Q: What are the two sequences?

A: The target is a response regulatory domain-containing protein from Pedobacter antarcticus: MKSTTTLNIVIVDDNLIYQRIISYSLKQNSYNILFQAENGQDCLDQLRQSVVLPHLIILDLDMPVMNGYDTAIHLKASWPAIKIIAYSSTEDPKAFQKIMANGADHFVSKGNDIQELIRKIAQLIIPEVNENIQNGWRKV

The starting binder is a nanobody, numbered sequentially along its chain rather than by an antibody scheme: EVKLVESGGGLVQPGGSLRLSCAASGSISSFMFIGWYRQTPGKQRDLVADIIADGDKYYGDSVKGRFTISRDNTKNTVYLQMNSLKPEDTAVYYCYGVDFGLNEYWGQGTQVTVSS

Q: Where does the nanobody sit?

A: On a mostly helical surface, where the target presents hydrophobic L16, I17, I21 and I114, aromatic Y24, positively charged R20 and K27, and polar Q28. The nanobody uses all three CDR loops and part of its framework. The structures and outcomes that follow all come from a structural model, so they are plausible predictions that no experiment has checked.

Q: Each design mutates the working design, the best one so far. What does F33Y do? Binder F33, in CDR1, lies against target R20 and I21.

A: The modelled interface deteriorates, and the nanobody has no reliable placement. Tyrosine adds only a hydroxyl, so the position may lack room for it, or a partner to offset the cost of burying it.

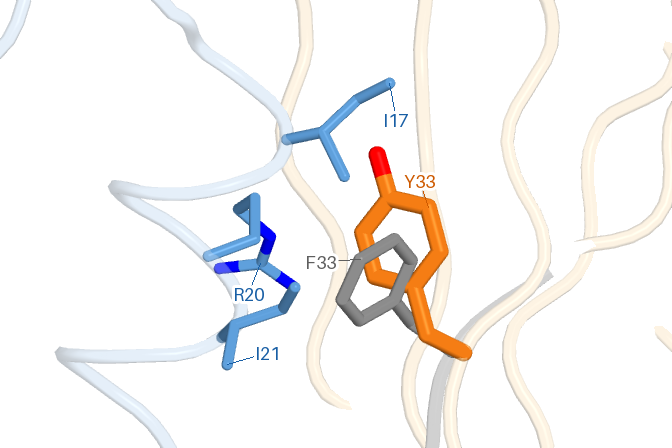
F33Y laid onto the earlier pose near target I17, R20 and I21, with the old side chain gray, the new one orange and target residues blue. Dashes in these pictures mark polar contacts in a single prediction; the text follows the consensus of the predictions, so the two can differ.

Q: Its neighbour M32 touches target I21 and Y24. How does M32T fare?

A: It underperforms in silico, with the pose left uncertain. Threonine is short, branched and polar, and probably cannot cover the greasy surface that methionine reaches.

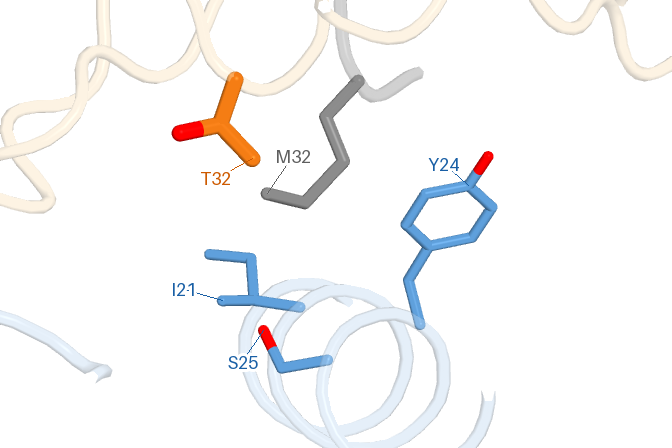
M32T beside target I21, Y24 and S25.

Q: Binder Y58, in CDR2, only grazes target R20. What about Y58F?

A: The mutation is predicted to be harmless but brings no gain, so the working design keeps Y58. The phenylalanine ring rests against R20, and the hydroxyl appears dispensable.

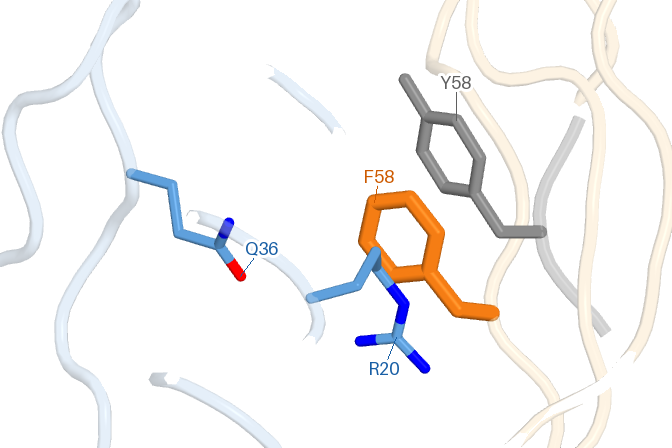
Y58F with target R20 and Q36.

Q: And Y58G, which removes the side chain from that light contact with R20?

A: It scores below the working design, and no convincing pose emerges. Since phenylalanine is tolerated, the ring seems to matter, perhaps by flanking the arginine. Glycine may also loosen the binder's backbone.

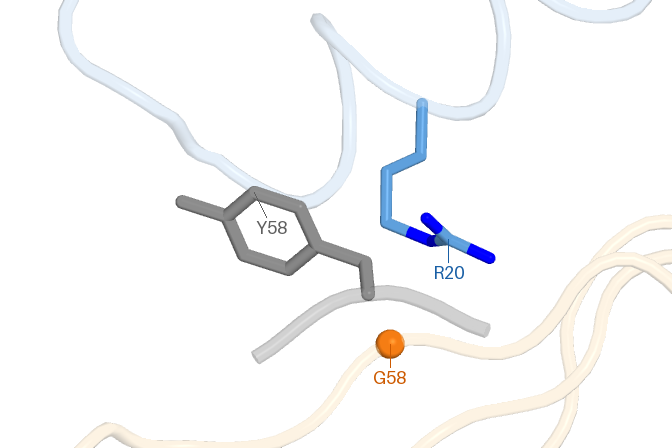
Y58G next to target R20.

Q: What about M32W/D54S? M32 lies on target I21 and Y24, while D54, in CDR2, brushes target Y24 and Q28.

A: The pair is predicted to bind worse, and its placement is unresolved. Tryptophan could be too bulky, and serine removes a negative charge near the target's basic residues. Either could be responsible.

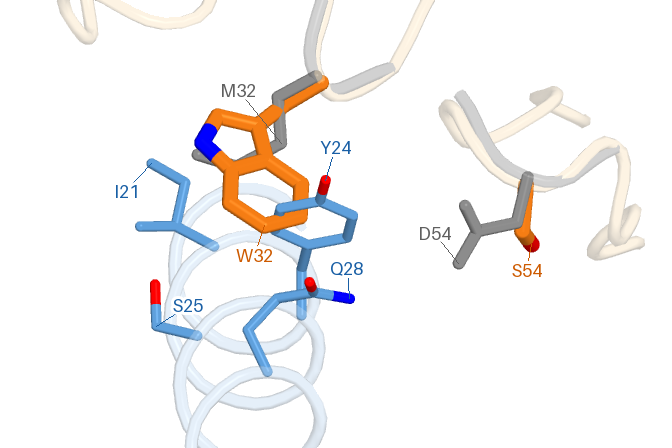
M32W/D54S laid onto the earlier pose, with target I21, Y24, S25 and Q28.

Q: M32L/F100I changes that same methionine along with F100, a CDR3 residue that leans on target Y24. What happens?

A: It scores level with the working design and is not adopted. Neither new side chain holds a steady contact, and the pose shifts. Binder F33 now meets Y24, while framework Y37 touches target L16 and hydrogen-bonds to its backbone. These contacts may make up for the lost ones, so the tie does not show that the side chains are interchangeable.

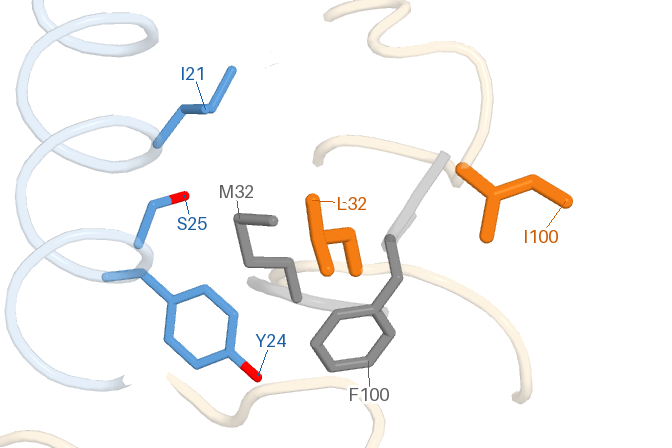
M32L/F100I near target I21, Y24 and S25.

Q: Binder D50, in CDR2, forms a salt bridge with target R20, and Y96, in CDR3, covers target I17. What is the effect of D50V/Y96N?

A: The modelled interface deteriorates sharply, leaving no dependable pose. Valine cannot pair with arginine, and asparagine offers little nonpolar surface to isoleucine. Both losses could contribute.

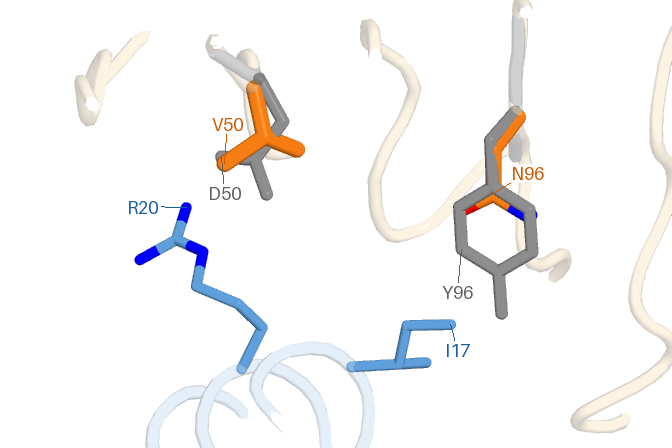
D50V/Y96N laid onto the earlier pose, with target I17 and R20.

Q: What about D50N alone, putting an amide where the acid meets R20?

A: It is predicted to bind far worse, and the model cannot place it with confidence. Asparagine has nearly the shape of aspartate and can still hydrogen-bond, which points to the negative charge as the important feature.

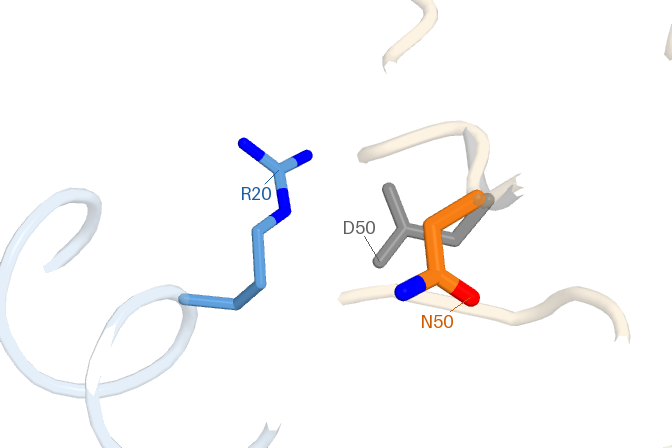
D50N laid onto the earlier pose beside target R20.

Q: Does the longer amide of D50Q behave differently at that salt bridge?

A: It too scores far below the working design, with no settled pose. Extra reach apparently cannot replace the charge, so D50 stays.

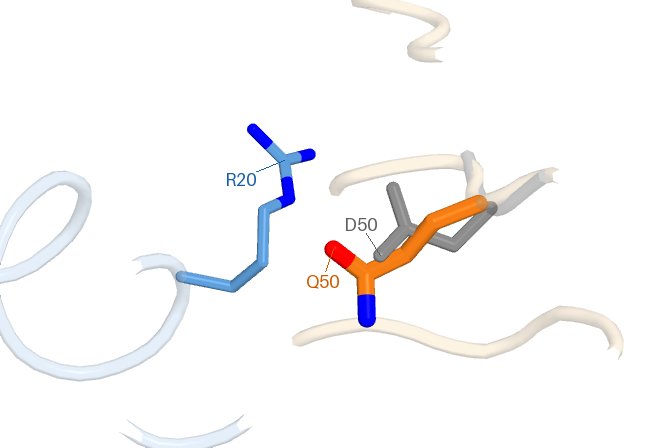
D50Q laid onto the earlier pose beside target R20.

Q: How about F33W/I52G? F33 contacts target R20 and I21, and I52, in CDR2, contacts target Y24.

A: This design underperforms in silico, and its docking is uncertain. Tryptophan may crowd position 33, as tyrosine might, while glycine strips away the side chain that meets Y24. The two effects cannot be separated here.

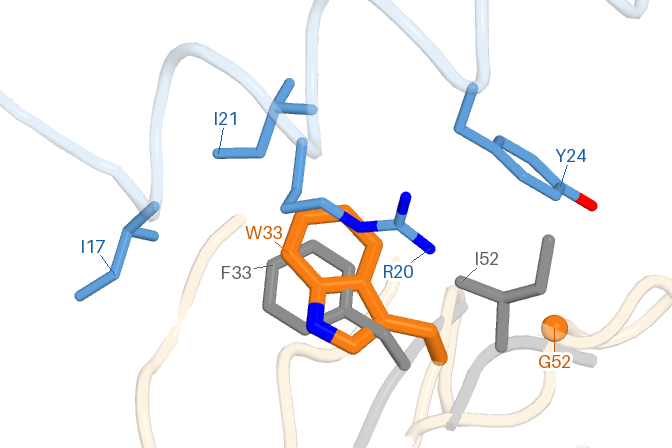
F33W/I52G with target I17, R20, I21 and Y24.

Q: D54Y/F100L alters the slight contact of D54 with target Y24 and Q28, and the contact of F100 with Y24. What is the result?

A: Together they are predicted to be harmful, and no clear binding mode remains. Leucine gives up contact between aromatic rings, and tyrosine replaces a small acid with a large neutral group. Either change might explain it.

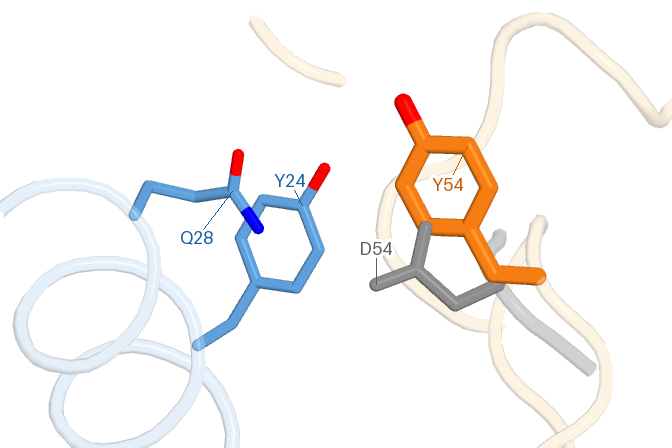
D54Y laid onto the earlier pose near target Y24 and Q28.

Q: And M32I/F100M, where both old residues touch target Y24 and M32 also reaches I21?

A: It scores below the working design, without a trustworthy pose. Both replacements are hydrophobic, so greasiness alone seems insufficient. Isoleucine branches near the backbone, as threonine does, and methionine lacks a flat face, though neither is tested alone.

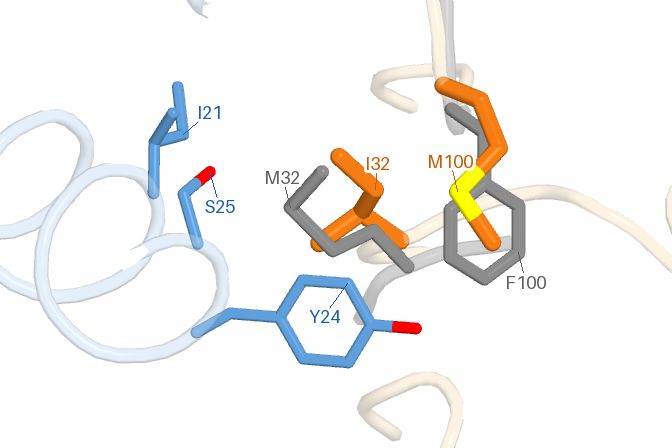
M32I/F100M near target I21, Y24 and S25.

Q: What does F33L/F100Y do, given F33 on target R20 and I21, and F100 on target Y24?

A: The modelled interface improves, and this becomes the working design. L33 nestles against target I17 and I21, and Y100 forms a backbone-to-backbone hydrogen bond with target I114. In the binder's CDR2, I52 gains contact with R20, A53 meets Y24, and the D56 backbone hydrogen-bonds to R20. Binder V98 and L102 lose touch with I21.

The smaller leucine may let CDR2 settle closer, which would fit the poor showing of larger rings at 33. The new bond at 100 does not use the tyrosine hydroxyl, but neither mutation can be credited alone.

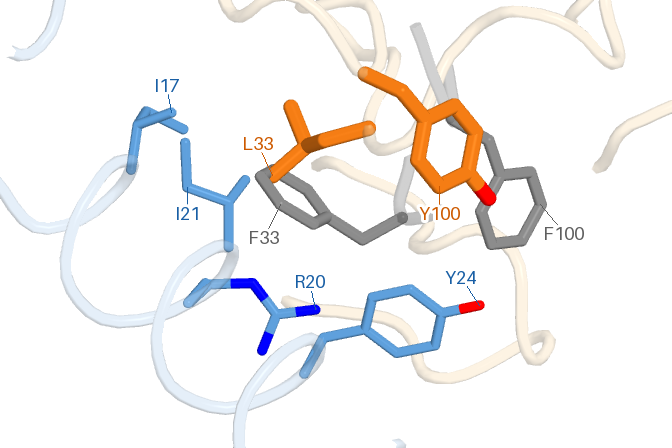
F33L/F100Y with target I17, R20, I21 and Y24.

Q: Binder D56 now has both that backbone bond and a salt bridge to target R20, and Y58 lies against target L16 and R20. What about D56M/Y58R?

A: The design is predicted to bind much worse, and its position on the target becomes doubtful. It removes an acid and a ring from around R20 and adds a positive charge, so repulsion is a plausible contributor.

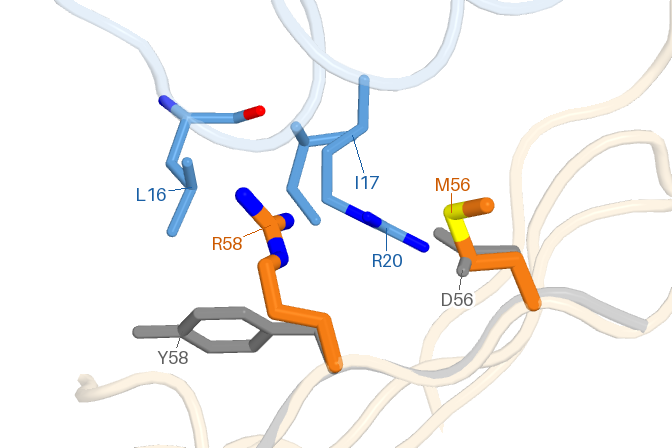
D56M/Y58R laid onto the earlier pose, with target L16, I17 and R20.

Q: What happens with D50W/Y96I? D50 touches target R20 and pairs with its charge, and Y96 still covers target I17.

A: It underperforms badly in silico and yields no credible pose. Isoleucine at 96 may contribute, but the result matches every other replacement of D50, each of which removes the charge.

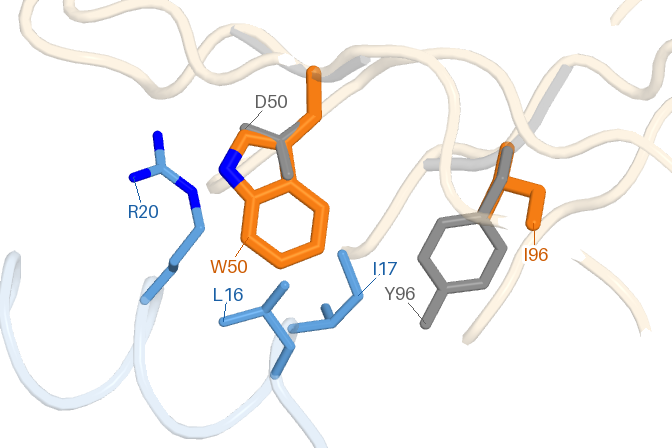
D50W/Y96I laid onto the earlier pose, with target L16, I17 and R20.

Q: Binder I52 sits against target R20 and Y24. How does I52E fare?

A: It outperforms the working design in silico and takes its place. E52 forms salt bridges with target R20 and K27 while still lying against Y24. Binder D54 also pairs with K27, and L33 and framework L47 gain contact with R20. Some packing is lost: binder M32 leaves I114, L33 leaves I17, and D50 keeps only its salt bridge to R20.

Glutamate probably suits this spot because its methylene groups preserve the contact with the ring while its carboxylate reaches the flanking positive charges.

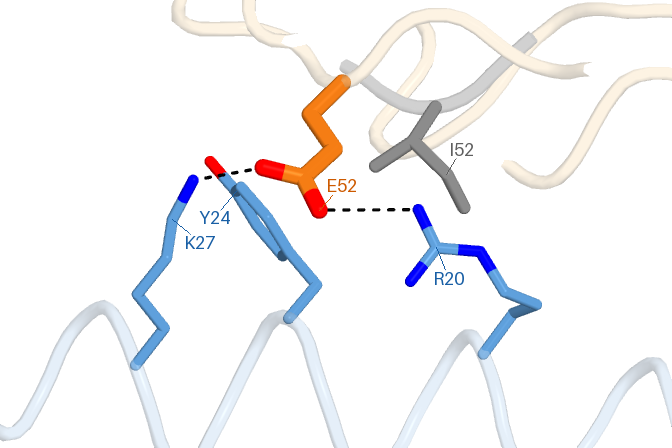
I52E among target R20, Y24 and K27.

Q: Binder Y100 now hydrogen-bonds to target Y24, and E104, in CDR3, rests on target I17. What does Y100L/E104G do?

A: It scores far below the working design. L100 has no lasting contact, and G104 hardly reaches I17. Binder L33 moves from I21 to Y24, Y37 leaves I17 to touch L16 and hydrogen-bond to its backbone, and the D54 bridge to K27 disappears. Trimming both CDR3 side chains may let the nanobody slip, with glycine possibly loosening the loop too.

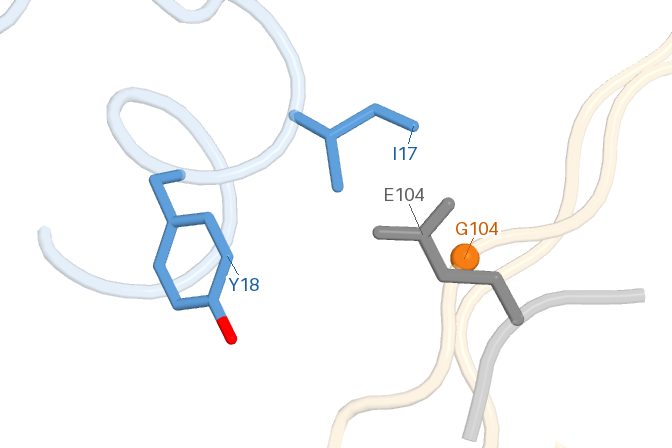
E104G near target I17 and Y18.

Q: And D56G/Y100F? In the working design, D56 forms a salt bridge with target K27, and Y100 has its hydrogen bond to target Y24.

A: The pair is predicted to be helpful and is carried forward. G56 makes no consistent contact, and F100 lies against Y24. The contacts do not explain the gain, since both polar interactions are given up. Glycine might ease the CDR2 turn, or phenylalanine might sit better on Y24.

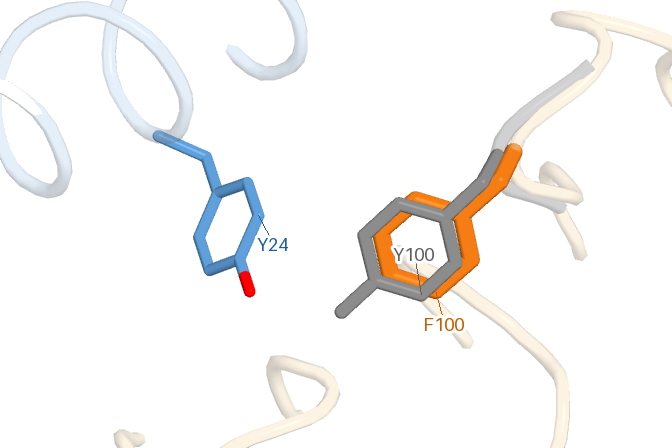
Y100F beside target Y24.

Q: Which design is the best overall?

A: That one, which is predicted to bind far better than the start and has a confidently modelled interface. It carries F33L/I52E/D56G, with position 100 back at phenylalanine: EVKLVESGGGLVQPGGSLRLSCAASGSISSFMLIGWYRQTPGKQRDLVADIEADGGKYYGDSVKGRFTISRDNTKNTVYLQMNSLKPEDTAVYYCYGVDFGLNEYWGQGTQVTVSS

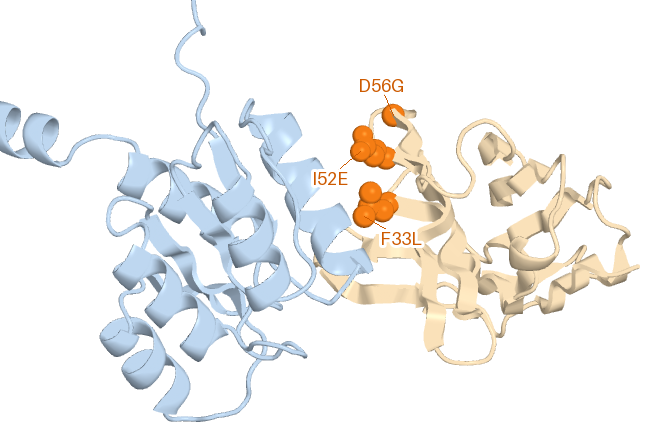
The whole final complex, with the target pale blue, the binder pale orange and side chains that differ from the start as orange spheres.

Q: What does this target want from a binder?

A: The predictions favor acids facing its basic residues. Binder D50 pairs with target R20, and every neutral replacement tried is predicted to be very harmful. E52 bridges R20 and K27 while touching Y24, the only gain traced to a single mutation. D54 hydrogen-bonds to target Q28, whereas the acid at 56 appears dispensable.

Around those charges, the predictions favor well-fitted hydrophobic side chains. Binder M32 covers target I21 and Y24, L33 meets R20 and I21, and a ring at 58, tyrosine or phenylalanine, flanks R20. An aromatic at 100 suits Y24, although that evidence comes from paired mutations. Binder Y37, Y96 and W106 surround target I17, L47 touches L16 and R20, and V98 and L102 cover I21, with L102 also reaching I114.

The main things to avoid are losing the charge at 50, enlarging the ring at 33, putting a short polar residue at 32, and removing the ring at 58. With less certainty, the predictions also argue against a positive charge beside target R20 and against trimming the binder's CDR3 side chains at 100 and 104 together.